# Editing a minibinder against the DnaA C-terminal domain

The target is the chromosomal replication initiator DnaA C-terminal domain-containing protein from Planctomycetota.

Target sequence: MAKRTILGEGKVKTINALICNRFNIDESLIYQTRRGEENIPRLFAISLSRELSGLSFPEIAKRYKIKSYKTVASSIFRLKERMKISNRIRKDYIKLLKTCSQQES

Starting binder: MSESEDEEDMELLELMLEVVDMAQSGEGFKEIKKEYEILKKEMKNRKDSEDKRMFRKVAKFIAEAEKKKKKKKKKKK

Here is the predicted structure of the unmutated complex.
Amino acid sequence: MAKRTILGEGKVKTINALICNRFNIDESLIYQTRRGEENIPRLFAISLSRELSGLSFPEIAKRYKIKSYKTVASSIFRLKERMKISNRIRKDYIKLLKTCSQQES
Amino acid sequence: MSESEDEEDMELLELMLEVVDMAQSGEGFKEIKKEYEILKKEMKNRKDSEDKRMFRKVAKFIAEAEKKKKKKKKKKK
């Protein structure tokens, strides 16, 4: 078991907690998927974990119960597309990114 | 042995995301173009439809970033 993976999972826990606090949601919602309904907090969690946790795509996929590591990448692209359309989503993400980066340094 | 194929796949996906991130941040566009050319070269050998779909998204992000910079900048001085 790599030390990087253990530290990365701690980072993921912090990221998830900050997201839940910001959106006032239960963490279980980050792991839910529904057909035809976007889960922006889940997209935030996946993208922030990829940027900050040091975990590989397969490790992120496992952590968020995603079938394929390629789906991790496509989820991140989906969030980037949503941030182009919504200033609120973009500002939320930027704020979360900054906060999550500062807490684990 | 199906070992390093996944690693090359993941490297490609990371390159795609990095190119888009650089384009959206407005960082040096010459560097973005370099990375994009590397990505295009790697995509010539890829047949996975999901990889191709994601690459088309990357191309759209790059094109939009170019238009946005030309329009806003006009003459950055």
């Amino acid at each position: 078991m790599a030390k990087r993976t253990i530290l990365g999972e701690g980072k993921v826990k912090t990221i998830n907690a900050l997201i839940c606090n910001r959106f006032n949601i239960d963490e279980s919602l980050i792991y839910q998927t529904r057909r035809g309904e976007e889960n922006i907090p889940r997209l935030f969690a996946i993208s922030l974990s990829r940027e900050l946790s040091g975990l590989s795509f397969p490790e992120i996929a496992k952590r968020y119960k995603i079938k394929s590591y390629k789906t991790v990448a496509s989820s991140i692209f989906r969030l980037k597309e949503r941030m182009k359309i919504s200033n609120r989503i973009r500002k939320d993400y930027i704020k979360l990114l900054k906060t999550c980066s500062q807490q684990e340094s | 042995m199906s070992e390093s194929e996944d690693e090359e796949d993941m490297e490609l996906l990371e390159l795609m995301l990095e190119v888009v991130d650089m384009a959206q941040s407005g960082e040096g566009f010459k560097e973005i173009k370099k990375e994009y050319e590397i990505l295009k070269k790697e995509m010539k050998n890829r047949k996975d439809s999901e990889d191709k779909r994601m690459f088309r998204k990357v191309a759209k992000f790059i094109a939009e970033a170019e238009k946005k910079k030309k329009k806003k900048k006009k003459k950055k001085k």

Every structure here is modeled and every binding effect predicted, not measured.

## Design 1

Problem: Binder Phe61 rests against target Lys80, Glu81 and Lys84. Judge the Phe61 to His variant: does predicted binding drop?

Solution: Yes, it drops. His61 only grazes target Glu81, so the larger, less polar ring probably covers these long side chains better.

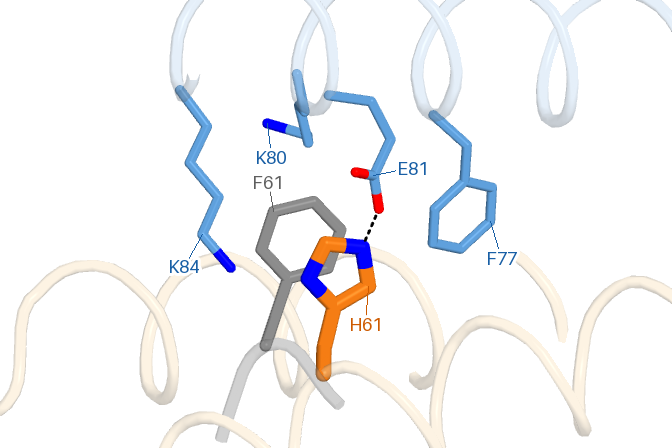
Phe61 to His near target Lys80, Glu81 and Lys84, with the old side chain gray, the new orange and the target blue. Only one of the repeated predictions is pictured each time, with dashes for its possible hydrogen bonds; the text counts only contacts that most of the models share.

## Design 2

Problem: Binder Met10 touches target Phe57, Pro58 and Tyr69, while binder Glu14 touches that phenylalanine and pairs with target Arg50. What do Met10 to Trp and Glu14 to Leu do to predicted affinity?

Solution: They reduce it sharply, leaving no reliable bound structure. Tryptophan may be too bulky, but the edits are not separated.

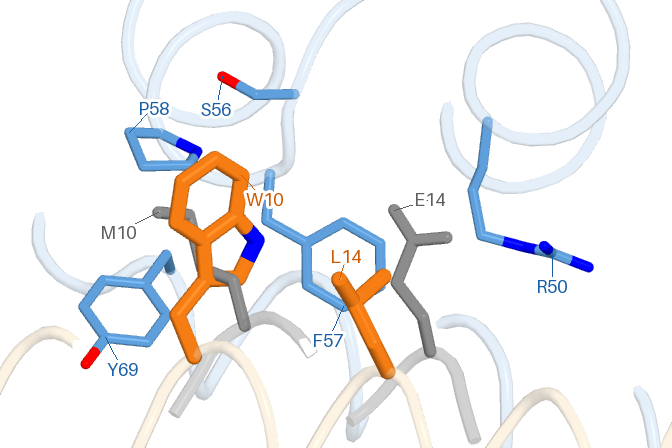
Met10 to Trp and Glu14 to Leu near target Arg50, Phe57, Pro58 and Tyr69.

## Design 3

Problem: Binder Lys57 forms a salt bridge with target Glu81. Is Lys57 to Ile neutral for predicted binding?

Solution: No, it's beneficial, and this design becomes the template. Ile57 contacts target Phe77 and Glu81, while binder Lys60 takes over the salt bridge. The gain likely comes from adding hydrophobic cover while keeping a charge pair.

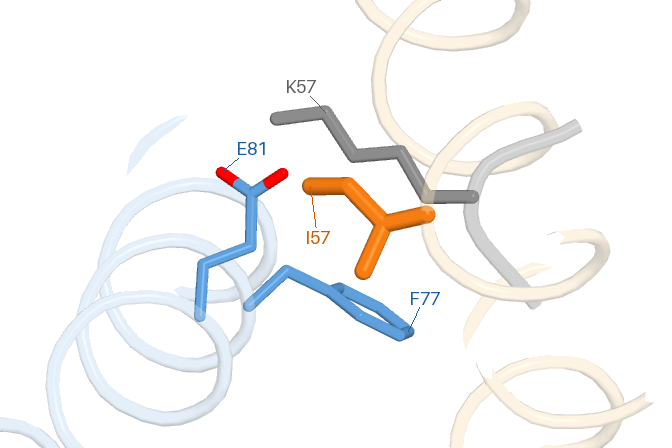
Lys57 to Ile near target Phe77 and Glu81.

## Design 4

Problem: Binder Asp51 pairs with target Lys70, and binder Met54 lies on target Ala73, Ser74 and Phe77. With Asp51 to Tyr and Met54 to Leu, does predicted binding fall?

Solution: Yes, steeply. Tyr51 touches target Lys70 without balancing its charge, and Leu54 misses target Ala73. Either loss could matter.

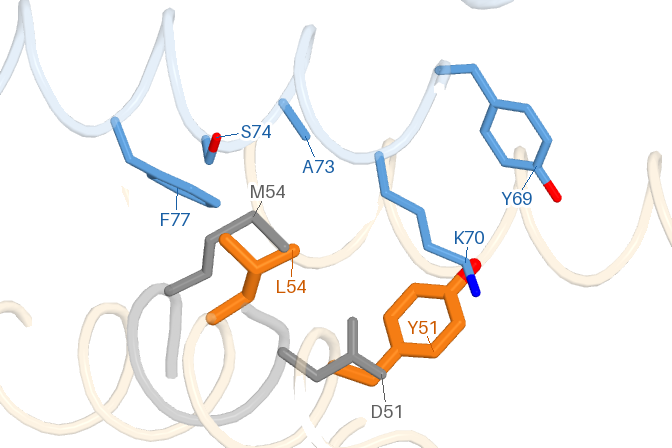
Asp51 to Tyr and Met54 to Leu near target Lys70, Ala73, Ser74 and Phe77.

## Design 5

Problem: Binder Glu50 grazes target Ser74, binder Asp51 pairs with target Lys70, and binder Ile57 touches target Phe77 and Glu81. How do Glu50 to Ala, Asp51 to Val and Ile57 to Leu affect predicted affinity?

Solution: They reduce it greatly. Ala50 brushes target Lys70, Val51 meets it without a salt bridge, and Leu57 retains only target Phe77. Removing acids beside a lysine is a plausible cause.

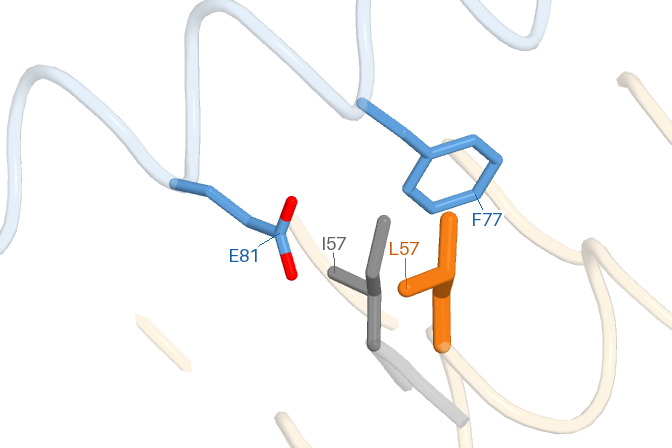
Ile57 to Leu near target Phe77 and Glu81.

## Design 6

Problem: In the template, binder Met10 touches target Pro58 and Tyr69, and binder Met16 touches target Phe77. Are Met10 to Gln and Met16 to Gly together neutral for predicted binding?

Solution: No, they're detrimental. Gln10 keeps its partners, but Gly16 hardly reaches target Phe77. Glycine, which also destabilizes helices, is the likelier cause.

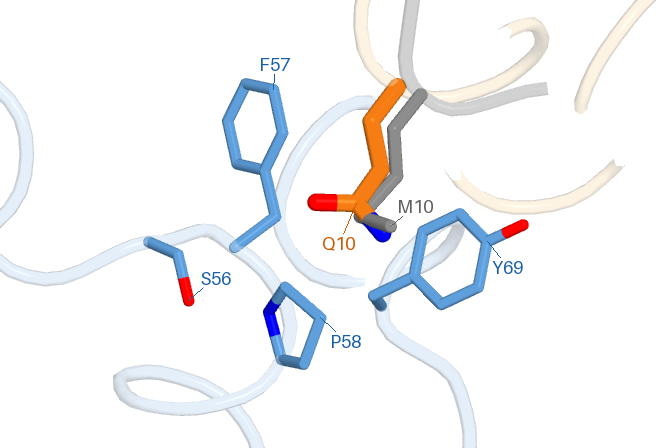
Met10 to Gln near target Phe57, Pro58 and Tyr69.

## Design 7

Problem: Binder Arg53 sits near the like-charged target Arg78, and binder Ile57 touches target Phe77 and Glu81. Judge Arg53 to Gln with Ile57 to Leu: does predicted binding drop?

Solution: Yes, it drops. Gln53 has no lasting target contact, and Leu57 keeps the same partners. The contacts don't explain the decline.

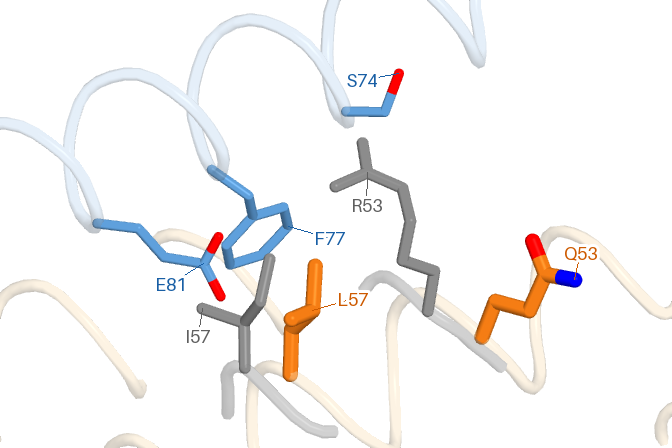
Arg53 to Gln and Ile57 to Leu near target Ser74, Phe77 and Glu81.

## Design 8

Problem: Binder Met10 touches target Pro58 and Tyr69, binder Glu18 has no steady partner, and binder Met54 covers target Ala73, Ser74 and Phe77. What do Met10 to Gln, Glu18 to Lys and Met54 to Asn do to predicted affinity?

Solution: They raise it, and all enter the template. Gln10 adds target Phe57, while Lys18 stays unengaged. Asn54 hydrogen-bonds to the backbone of target Lys70 and still touches Phe77. Nearby, binder Glu50 gains a hydrogen bond to target Ser68. These polar anchors may help, though no edit is isolated.

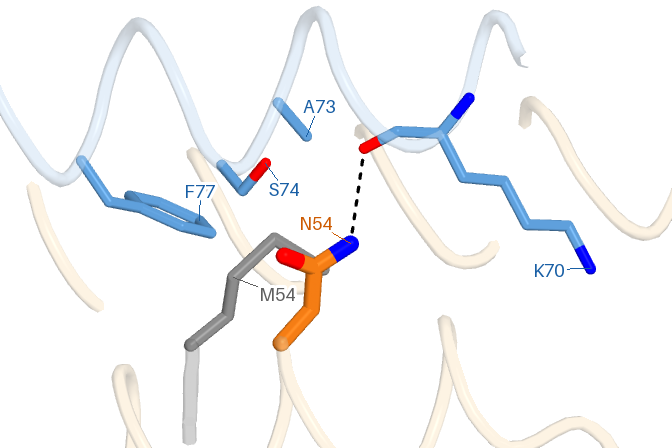
Met54 to Asn near target Lys70, Ala73, Ser74 and Phe77.

## Design 9

Problem: Binder Asp51 and Asn54 hold target Lys70 by its charge and backbone, respectively. Is Asp51 to Val with Asn54 to Leu neutral for predicted binding?

Solution: No, it's detrimental. Val51 touches target Lys70 and Leu54 touches target Ser74 and Phe77, but both polar links vanish. Hydrophobic contact seems a poor substitute here.

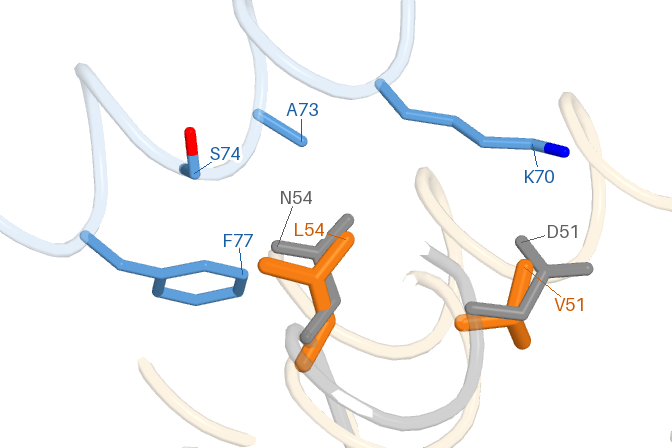
Asp51 to Val and Asn54 to Leu near target Lys70, Ser74 and Phe77.

## Design 10

Problem: Binder Asn54 bonds to the target Lys70 backbone and touches Phe77. With Asn54 to His alone, does predicted binding fall?

Solution: Yes, it falls. His54 touches both residues but hydrogen-bonds to target Ser74 instead. Polarity alone seems insufficient; the small amide probably suits the backbone better.

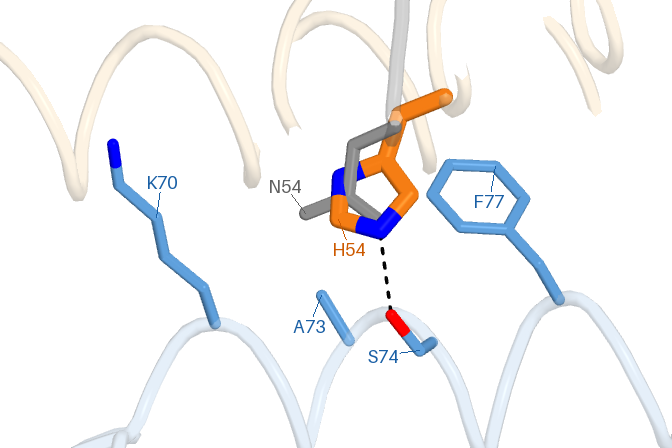
Asn54 to His near target Lys70, Ser74 and Phe77.

## Design 11

Problem: Binder Ser4 and Lys67 lack steady target contacts, while binder Asn54 bonds to the target Lys70 backbone. How do Ser4 to Thr, Asn54 to Phe and Lys67 to Val affect predicted affinity?

Solution: They reduce it. Thr4 and Val67 remain unengaged, and Phe54 spreads over target Ala73, Ser74 and Phe77. The missing backbone bond is again a suspect.

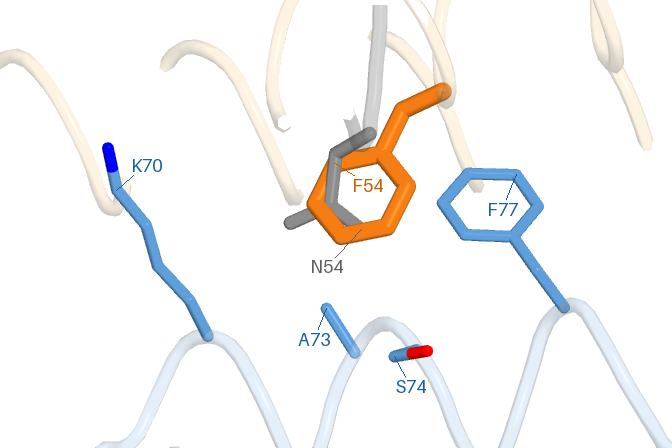
Asn54 to Phe near target Lys70, Ala73, Ser74 and Phe77.

## Design 12

Problem: Binder Glu14 pairs with target Arg50 and touches target Phe57. Is Glu14 to Asp neutral for predicted binding?

Solution: Yes, roughly neutral, and the template stays. The shorter Asp14 keeps the salt bridge but leaves target Phe57, suggesting that this contact contributes little.

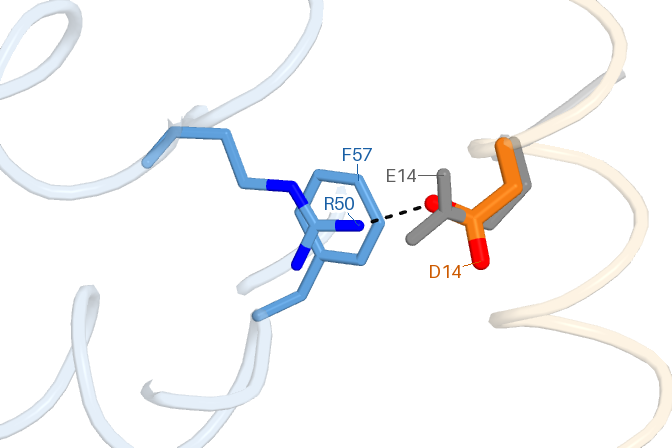
Glu14 to Asp near target Arg50 and Phe57.

## Design 13

Problem: Binder Leu17 nestles against target Phe57, Ile76 and Phe77, and binder Val58 also meets target Phe77. Judge Leu17 to Ala with Val58 to Asp: does predicted binding drop?

Solution: Yes, drastically, with no dependable placement of the binder. Alanine probably leaves a gap and aspartate puts charge against a hydrophobic patch; either could be responsible.

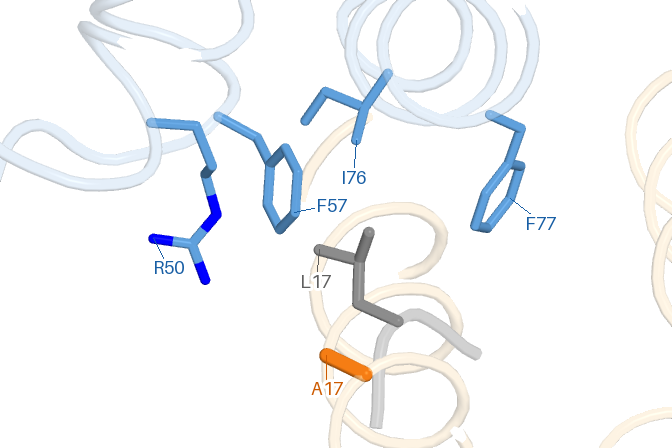
Leu17 to Ala, overlaid on the template's pose, near target Phe57, Ile76 and Phe77.

## Design 14

Problem: Binder Asp9 hydrogen-bonds to target Tyr69 and pairs with Lys70, while binder Glu14 pairs with target Arg50 and touches Phe57. What do Asp9 to Asn and Glu14 to Ala do to predicted affinity?

Solution: They raise it, and both join the template. Asn9 keeps the hydrogen bond, and Ala14 only skims its former partners. Both salt bridges are gone, so they appear dispensable, but the contacts don't explain the gain.

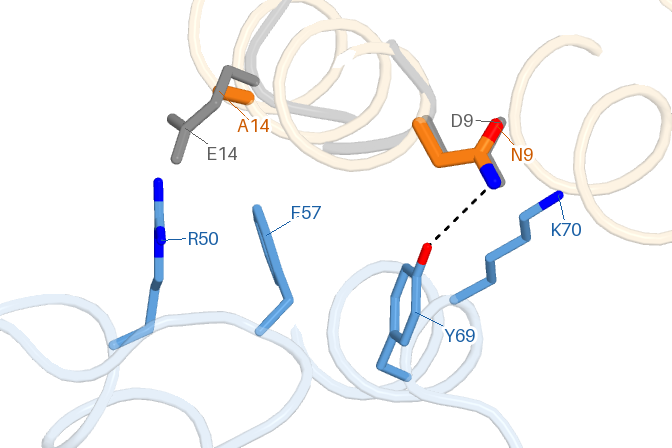
Asp9 to Asn and Glu14 to Ala near target Arg50, Phe57, Tyr69 and Lys70.

## Design 15

Problem: Binder Met1 grazes target Tyr69, binder Glu50 hydrogen-bonds to target Ser68 and Thr71, and binder Lys60 pairs with target Glu81. Are Met1 to Lys, Glu50 to Ile and Lys60 to Pro collectively neutral for predicted binding?

Solution: No, they're detrimental. Lys1 and Pro60 have no steady partners, and Ile50 merely touches target Lys70. Lost polar links may contribute, as may proline straining the binder's third helix.

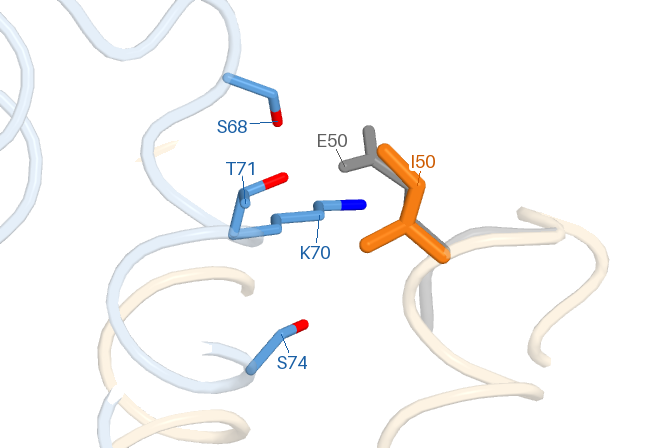
Glu50 to Ile near target Ser68, Lys70 and Thr71.

## Design 16

Problem: Binder Met16 now only brushes target Phe77. With Met16 to Gly alone, does predicted binding fall?

Solution: Yes, it falls. Gly16's contact is similarly faint, but binder Asn9 and Gln24 lose packing against the target. Glycine may loosen the first helix, which would also fit design 6.

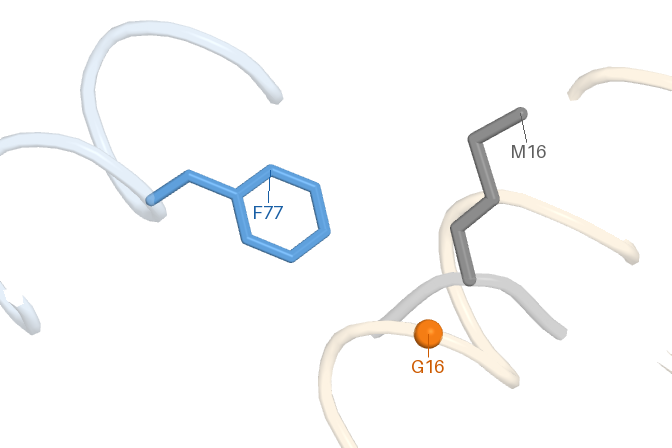
Met16 to Gly near target Phe77.

## Design 17

Problem: Binder Leu17 meets target Phe57, Ile76 and Phe77, binder Asn54 bonds to the target Lys70 backbone, and binder Glu64 pairs with target Lys84. How do Leu17 to Arg, Asn54 to Leu and Glu64 to Tyr affect predicted affinity?

Solution: They reduce it severely, and no trustworthy complex emerges. Arginine in a hydrophobic patch is a likely problem, though the other edits also remove polar partners.

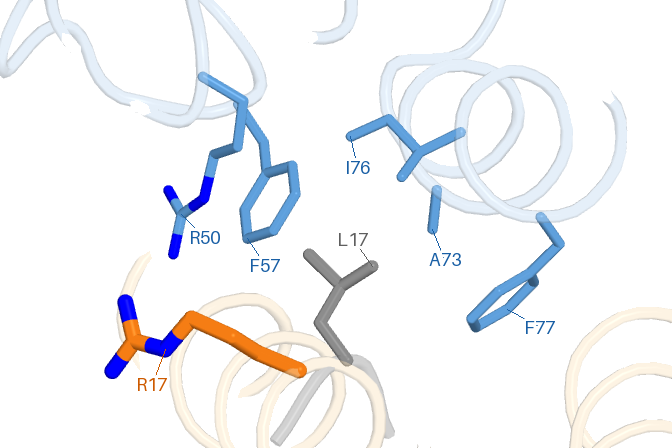
Leu17 to Arg, overlaid on the template's pose, near target Phe57, Ile76 and Phe77.

## Design 18

Problem: Binder Asn9 hydrogen-bonds to target Tyr69, while binder Asp21 and Glu64 pair with target Lys80 and Lys84, respectively. Is combining Asn9 to Arg, Asp21 to Ser and Glu64 to Gln neutral for predicted binding?

Solution: No, it's strongly detrimental. Arg9 loses the hydrogen bond and brings positive charge near target Lys70, while Ser21 and Gln64 trade salt bridges for hydrogen bonds. Together they probably match this lysine-rich surface poorly.

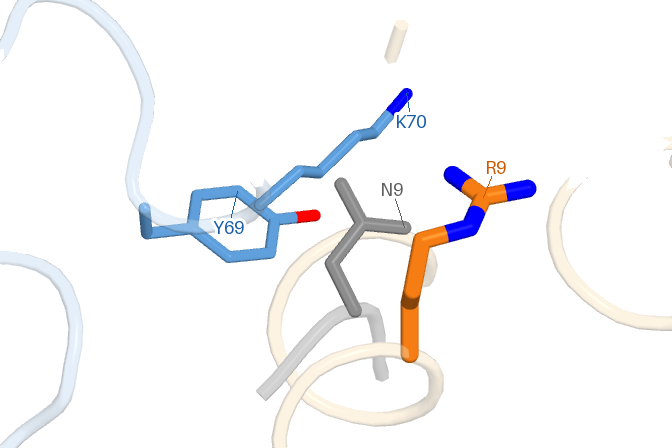
Asn9 to Arg near target Tyr69 and Lys70.

## What this target wants

Design 14 is the overall best, with a confidently modeled interface and much better predicted binding than the start. It carries Asp9 to Asn, Met10 to Gln, Glu14 to Ala, Glu18 to Lys, Met54 to Asn and Lys57 to Ile.

Final binder: MSESEDEENQELLALMLKVVDMAQSGEGFKEIKKEYEILKKEMKNRKDSEDKRNFRIVAKFIAEAEKKKKKKKKKKK

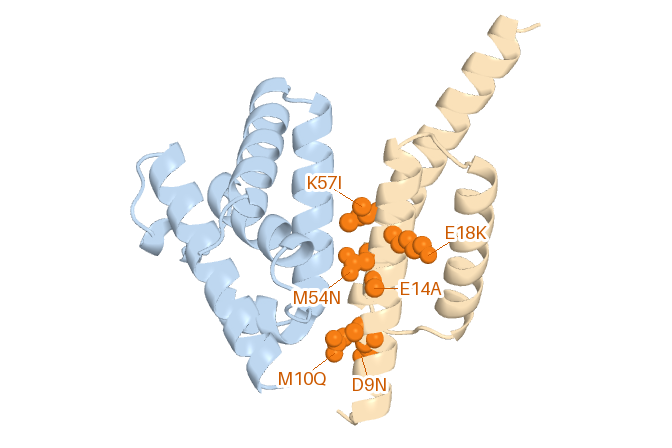
The final complex, with the target pale blue, the binder pale orange and the changed side chains as orange spheres.

The predictions favor a hydrophobic center. Binder Leu13, Leu17, Val20, Ile57 and Val58 together cover target Phe57, Ile76 and Phe77, while binder Phe61 lies across target Lys80, Glu81 and Lys84.

Around it, they favor well-placed polar groups: binder Asn54 at the target Lys70 backbone, binder Asp6 and Asn9 at target Tyr69, and binder Glu50 at target Ser68 and Thr71. The best design also keeps binder Asp48 and Asp51 by target Lys70, binder Asp21 and Glu64 by target Lys80 and Lys84, and binder Lys60 by target Glu81. The salt bridges from binder positions 9 and 14 appear optional.

Single edits argue against glycine at binder position 16 and histidine at 54 or 61. Combined edits suggest, less certainly, avoiding a small or charged residue at 17, charge at 58, tryptophan at 10, arginine at 9, proline at 60 and hydrophobic replacements for Asp51 or Asn54.